Designing a nanobody against an Lrp/AsnC family transcriptional regulator

The target is an Lrp/AsnC family transcriptional regulator: MADEITEFEAKLLKWLVKSDFHIQPWSTKDAAKAFKVSEDEVYDAVAALTKKAPEQIQIFYKDGNVHIAADK

The starting nanobody, numbered sequentially rather than by an antibody scheme, is: EVQLVESGGGLVQPGRSLTLSCAASGFDFKFSPMGWYRQAPGKQRELVAAIFLAMELYADSVKGRFTISRDNAKNSIYLQMNSLRPEDTALYYCAKLTDYYPGSVSVETVDYWGQGTQVTVSS

Predicted structure:
């Protein structure tokens, strides 16, 4: 059985699909504020999505910044 | 100040296992891509494995034998080396990377190097 995406992970993925974080740097603090969760919860969700939804989310690191590209 | 301190190297027989550790400090560890590199005598330093978030990359020569992992609570990365061969003999370096792209790895994207820990695989 595959691990299911949590409610928060699904909300975060939907938000990422509509965002331009593939161009603009990701901010864990801004995401935590937007969803009223802790930065650790955001980190855990982003990391989990790289395993649970690898075809919908791509994360790269450039010049000290995290960039996230998400598709549908 | 960024510091990377490797440990766990040593002399082991072929076919045995060894675990390397790297303690990191001075930067935002859990959102930084990290890697293990190695340099054998007379050769160029080469990537062994890299990790960013939960994403892992491996050199073809170590796939299936080596596993990179991280412990964010201890600001540490590890390299589990199984089925060691004499050609794995090298100085192993912990590294903080400047860039991480899924499916792409480059030696020239290293920001900071550790001092290295020697691994020798010999009968």

All structures and binding changes here are computed, not measured, and each outcome reflects how a structure prediction model rates that variant's interface.

1. What happens when the binder takes P33A, Y101T and V105F together? Its Pro33 rests on target Tyr61 and its Tyr101 on target Phe60, while its Val105 has no steady partner. The candidate scores below the starting design, which remains the parent. The model cannot place it confidently, so no contacts are available to explain the drop.

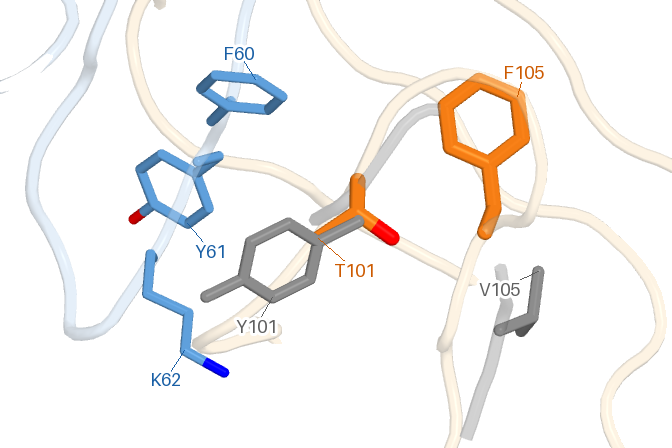
Y101T and V105F near target Phe60, Tyr61 and Lys62, with old side chains gray, new ones orange and target residues blue. The close-ups each come from a single predicted structure, whose polar contacts are dashed; only those that persist from model to model count as bonds in the text.

2. Does K30R matter, given that binder Lys30 forms a salt bridge with target Asp40 and lies against target Tyr43? The candidate scores level with the parent and is not kept. Arginine preserves both contacts and adds a bridge to target Glu39, which suggests that lysine already supplies what this acidic patch needs.

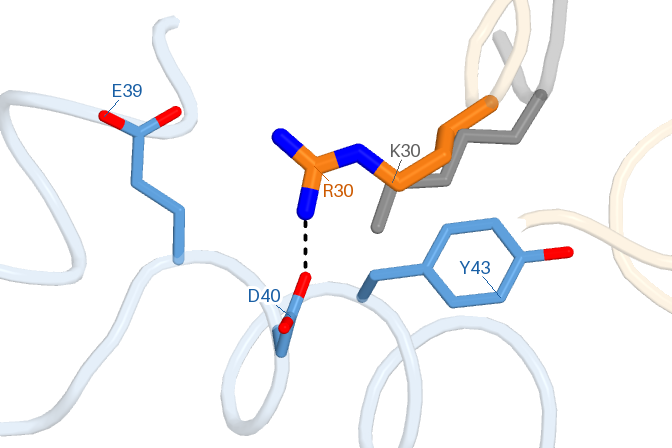
K30R beside target Glu39, Asp40 and Tyr43.

3. What does L53I do where binder Leu53 meets target Tyr43, Ala47 and Ile59? This candidate scores above the parent and takes its place. Isoleucine touches the same residues, but the backbones of binder Lys30 and Ala54 gain hydrogen bonds to target Tyr43 and Lys51, respectively. Binder Asp99 no longer sits near the like charge of target Asp63, though a backbone bond to that residue also goes. Branching closer to the backbone may let the loops settle differently.

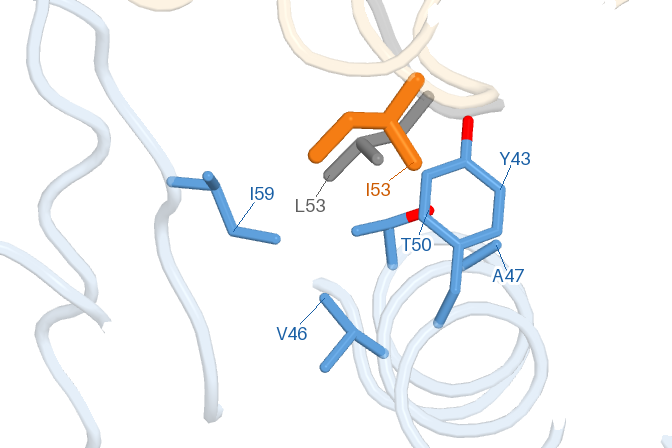
L53I among target Tyr43, Ala47 and Ile59.

4. How do I53F, A54Q and D99W fare together? Binder Ile53 contacts target Tyr43, Ala47 and Ile59, binder Ala54 bonds to target Lys51, and binder Asp99 grazes target Tyr61 and Lys62. Predicted binding is about unchanged, so the parent stays. The phenylalanine also reaches target Val46 and Val66, the glutamine meets Ala47 and Lys51, and the tryptophan meets Lys62. Packing lost by binder Phe31 and Met55 may offset these gains.

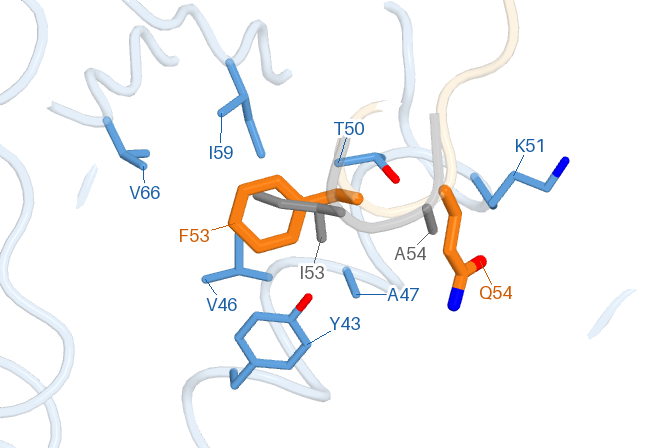
I53F and A54Q with target Val46, Ala47, Lys51 and Val66.

5. Binder Ser32 only brushes target Tyr61, so what comes of S32T? The model rates it about the same as the parent, which is retained. Threonine is just as marginal a contact, and its extra methyl group apparently finds little to do.

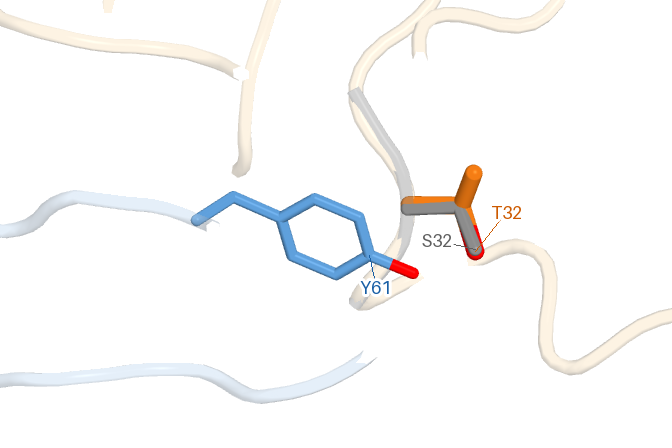
S32T next to target Tyr61.

6. What if Y101D puts an acid where binder Tyr101 leans on target Phe60? The candidate is about as likely to bind, by the model, and is not adopted. Aspartate hardly reaches Phe60, implying that this aromatic contact contributes little in this parent.

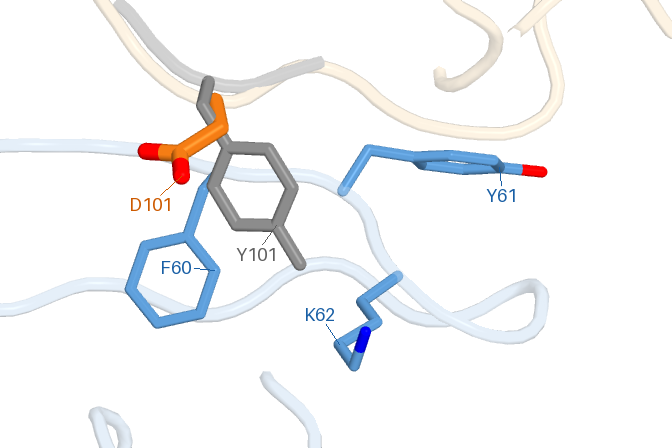
Y101D near target Phe60, Tyr61 and Lys62.

7. Where do F31M, P33A and D99Y lead? Binder Phe31 sits against target Thr28, Tyr43 and Val66, binder Pro33 meets target Tyr61, and binder Asp99 skims the surface. The combination scores below the parent. Methionine misses target Thr28, although alanine still meets Tyr61 and the new tyrosine reaches Lys62. Losing the aromatic ring or the proline's rigidity could be responsible, but the effects cannot be separated.

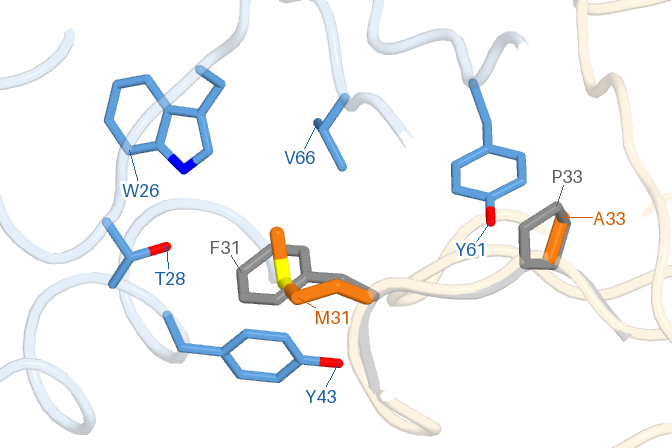
F31M and P33A with target Thr28, Tyr43, Tyr61 and Val66.

8. What about K30R combined with D99V and S104K? Binder Lys30 engages target Asp40 and Tyr43, while the binder's Asp99 makes only glancing contact and its Ser104 none that lasts. By the model this candidate is more likely to bind, and it becomes the parent. Arginine keeps the lysine's contacts, the other new residues stay peripheral, and target Lys51 gains packing from binder Ala54 and a salt bridge with binder Glu56. Since K30R alone was neutral earlier, a more positive binder may suit this acidic target, though no replacement can take sole credit.

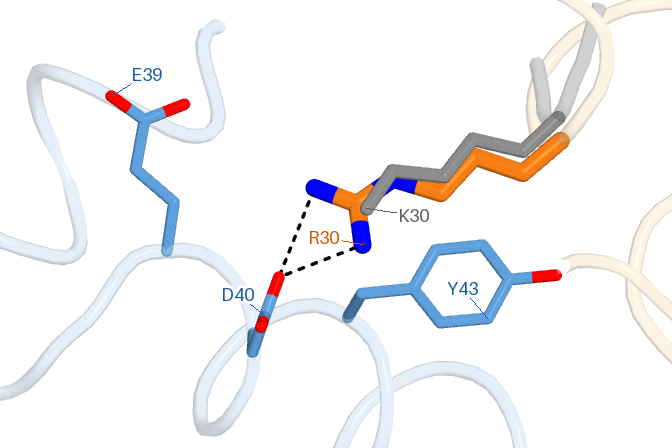
K30R with target Glu39, Asp40 and Tyr43.

9. How does the interface respond to S32V, I53W and M55F? Binder Ser32 grazes target Tyr61, binder Ile53 lies among target Tyr43, Ala47 and Ile59, and binder Met55 touches target Thr50 and Ile59. The result scores far below the parent. Valine now presses on Tyr61, tryptophan extends to target Val46 and Val66, and phenylalanine keeps the methionine's partners, while binder Glu56 loses its bridge. These contacts do not readily explain so large a fall, though crowding is possible.

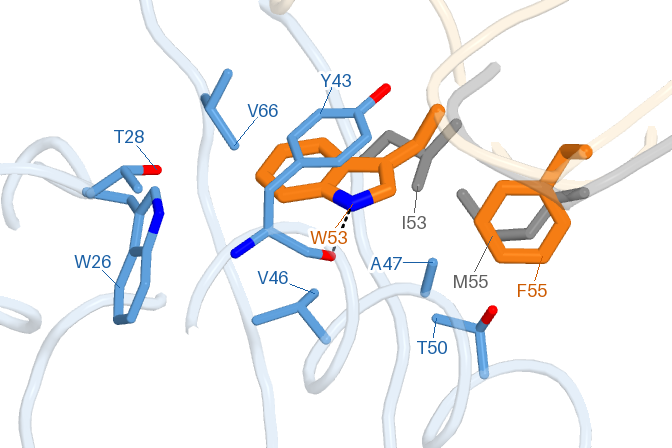
I53W and M55F among target Tyr43, Val46, Ala47, Thr50 and Val66.

10. What follows from P33F, where binder Pro33 rests against target Tyr61? The model finds binding far less likely. Phenylalanine makes no stable contact, and binder Phe52 and Met55 lose touch with target Phe60 and Ile59, respectively. The large ring probably does not fit the proline's space and disturbs its neighbors.

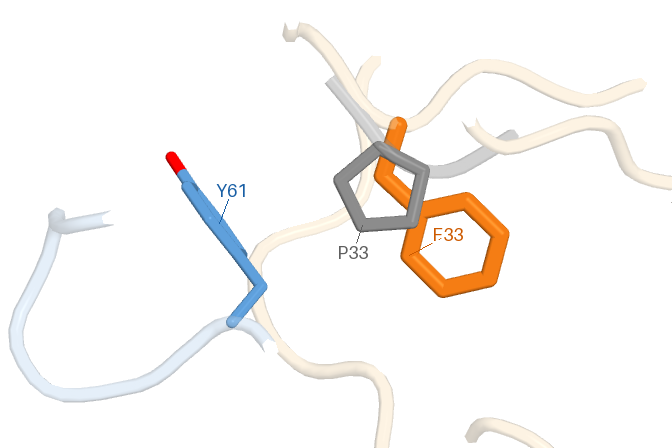
P33F beside target Tyr61.

11. Binder Arg30 pairs with target Asp40 and contacts target Tyr43, so what is the effect of R30F? It scores far below the parent. Phenylalanine still lies on Tyr43, but the salt bridge and the backbone hydrogen bond are gone. A positive charge appears to matter beside this acidic stretch of helix.

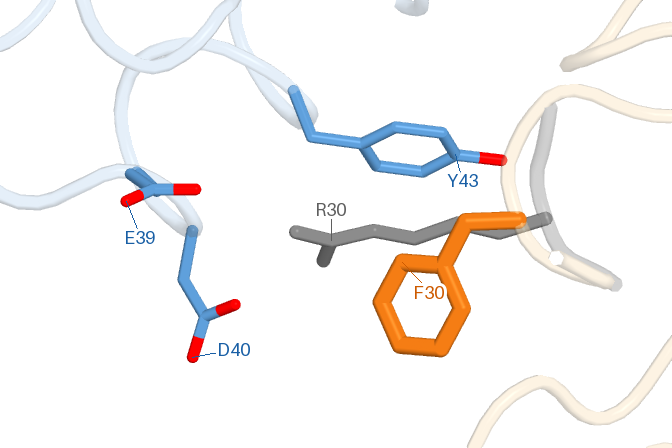
R30F near target Glu39, Asp40 and Tyr43.

12. How does F52P play out, with binder Phe52 spanning target Ile59, Phe60, Tyr61 and Val66? This candidate is far less likely to bind, by the model, which finds no reliable arrangement for the complex. Proline removes a broad hydrophobic contact with the target's strands and may also distort the binder's backbone.

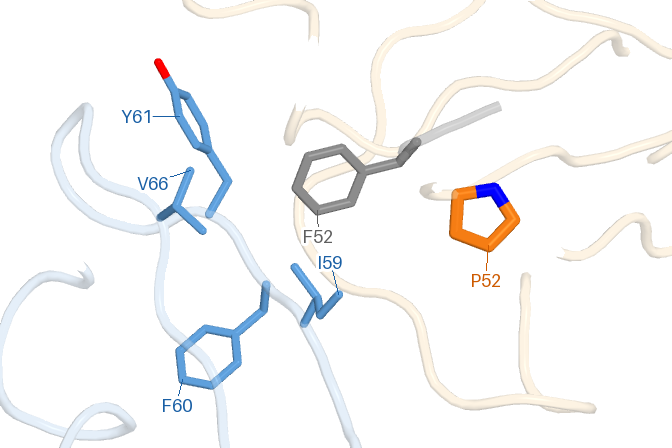
F52P with target Ile59, Phe60, Tyr61 and Val66.

13. What does I53L do in the current parent, whose Ile53 touches target Tyr43, Ala47 and Ile59? The reversal scores below the parent. Leucine has the same partners, but the binder loses its Arg30 backbone bond, its Glu56 bridge and the contact of its Met55 with target Ile59. As in candidate 3, side-chain shape here seems to influence how the surrounding residues sit.

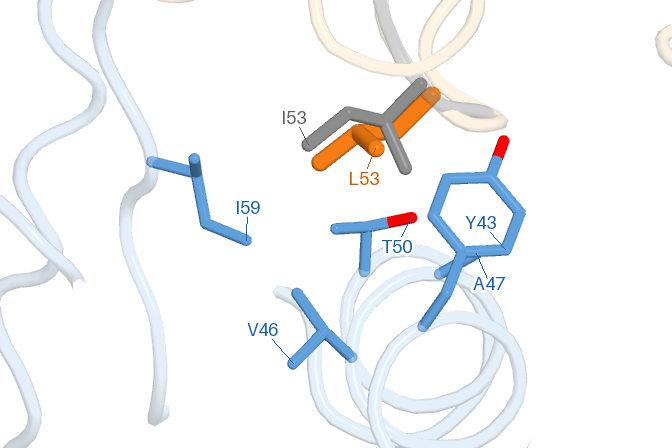
I53L among target Tyr43, Ala47 and Ile59.

14. What happens with F31W, where binder Phe31 meets target Thr28, Tyr43 and Val66? The candidate scores far above the parent and is carried forward. Tryptophan keeps those partners and adds target Trp26 and Val46. Its double ring likely fills this largely hydrophobic hollow more completely, outweighing the loss of the binder's Arg30 backbone bond and Glu56 bridge.

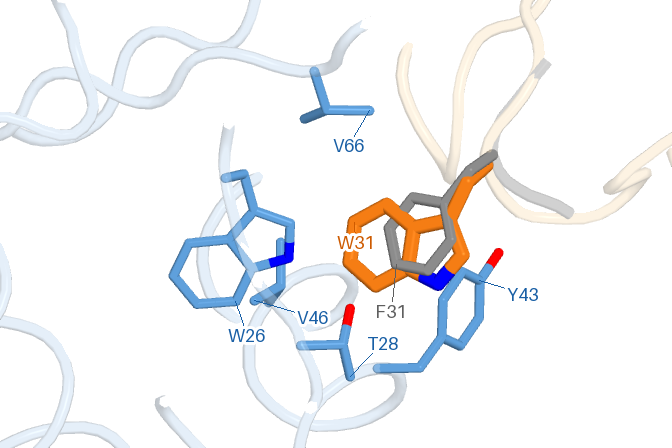
F31W among target Trp26, Thr28, Tyr43, Val46 and Val66.

15. How does W31Y compare, given that binder Trp31 contacts target Trp26, Thr28, Tyr43, Val46 and Val66? Binding becomes far less likely, by the model. Tyrosine forms a hydrogen bond to Thr28 but gives up Trp26 and Val46, suggesting that a polar bond cannot make up for nonpolar coverage here.

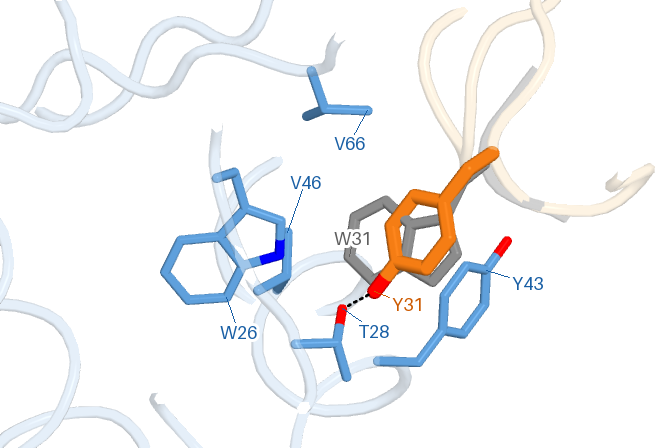
W31Y with target Trp26, Thr28, Tyr43, Val46 and Val66.

16. What do W31S, V99M and Y101V do together? Binder Trp31 occupies the hollow beside target Trp26, binder Val99 brushes target Tyr61, and binder Tyr101 rests on target Phe60. The candidate lands far below the parent. All the new side chains merely skim the target, and binder Ile53 loses target Tyr43. Emptying the hollow is a plausible cause, given candidate 15, but it is not isolated here.

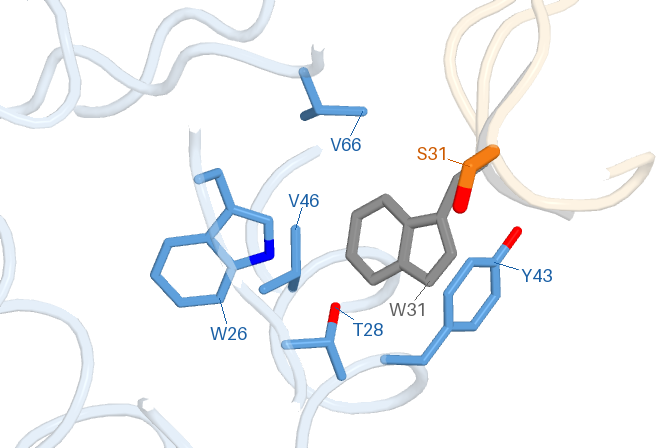
W31S near target Trp26, Tyr43 and Val66.

17. What comes of I53F, Y100I and Y101E? Binder Ile53 sits against target Tyr43, Ala47 and Ile59, binder Tyr100 pairs backbone to backbone with target Tyr61, and binder Tyr101 touches target Phe60. The model scores this set far below the parent. Phenylalanine adds target Val46, but the backbone pairing disappears, glutamate finds no steady partner, and binder Phe52, Ala54 and Met55 each lose some packing. The cost may come from loosening two loops at once.

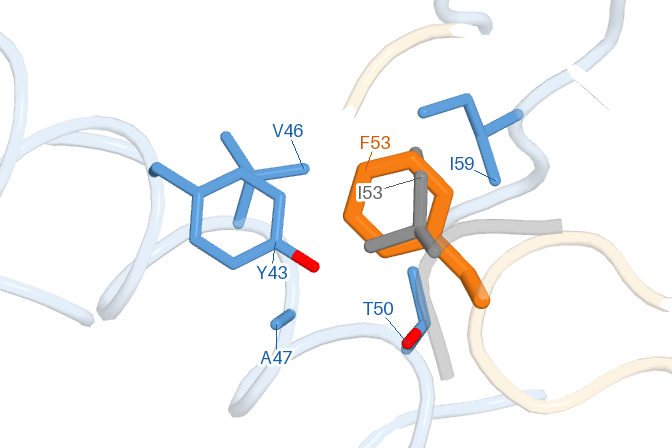
I53F among target Tyr43, Val46, Ala47 and Ile59.

18. Does S32Y change things, when binder Ser32 scarcely reaches target Tyr61? By the model, the candidate is far less likely to bind. Tyrosine makes fuller contact with Tyr61 and nothing is lost elsewhere, so the contacts leave this result unexplained.

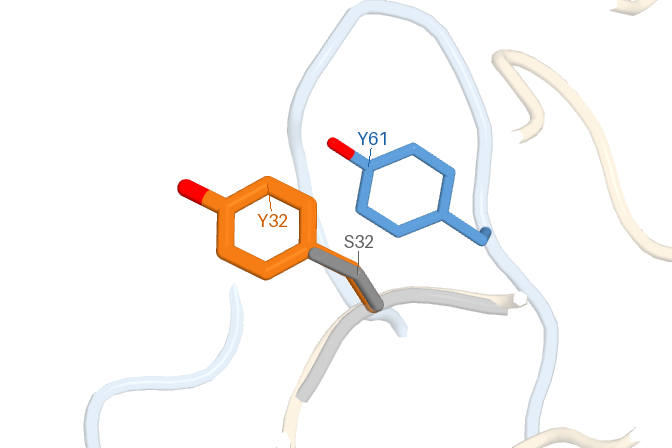
S32Y beside target Tyr61.

19. How do S32D, I53L and A54P fare? Binder Ser32 grazes target Tyr61, binder Ile53 meets target Tyr43, Ala47 and Ile59, and binder Ala54 touches target Lys51 and bonds to it through the backbone. The candidate scores far below the parent. Aspartate gains a hydrogen bond to Tyr61, but leucine misses Ala47, proline lacks the bond to Lys51, and binder Phe52 and Met55 lose packing. The loop carrying them may have shifted.

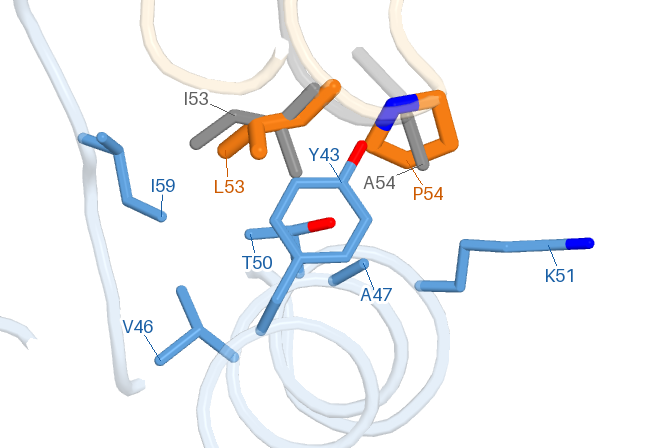
I53L and A54P with target Tyr43, Ala47, Lys51 and Ile59.

The best design is candidate 14, which carries K30R, F31W, L53I, D99V and S104K. It scores far above the starting nanobody, and its interface is predicted with confidence.

Its sequence is: EVQLVESGGGLVQPGRSLTLSCAASGFDFRWSPMGWYRQAPGKQRELVAAIFIAMELYADSVKGRFTISRDNAKNSIYLQMNSLRPEDTALYYCAKLTVYYPGKVSVETVDYWGQGTQVTVSS

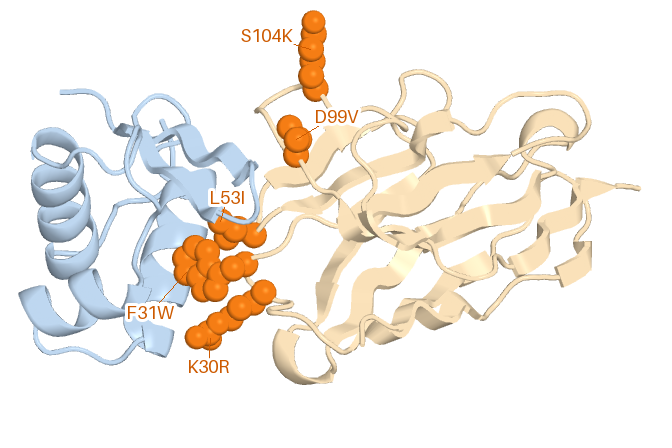
The final complex, with the target pale blue, the binder pale orange and side chains that differ from the start as orange spheres.

The predictions favor a hydrophobic core built from the binder's first two antigen-binding loops. Tryptophan is the preferred residue among those tried at position 31, where it covers target Trp26, Thr28, Tyr43, Val46 and Val66. Binder Phe52 lays an aromatic ring across the target's strands, and at position 53 isoleucine does better than leucine. Around this core, the model favors a positive residue at binder position 30 facing target Asp40, a small one at 32, and compact proline at 33 against target Tyr61. Binder Ala54, Met55, Asn72 and the Tyr100 backbone add contacts, though none is tested alone.

The changes to avoid, by these predictions, are shrinking binder Trp31, trading the charge at 30 for a ring, putting proline at 52, and placing bulky aromatics at 32 or 33. Larger rings at 53 touch more of the target, yet no candidate carrying one scores above its parent, so extra contacts alone are a poor guide to predicted binding.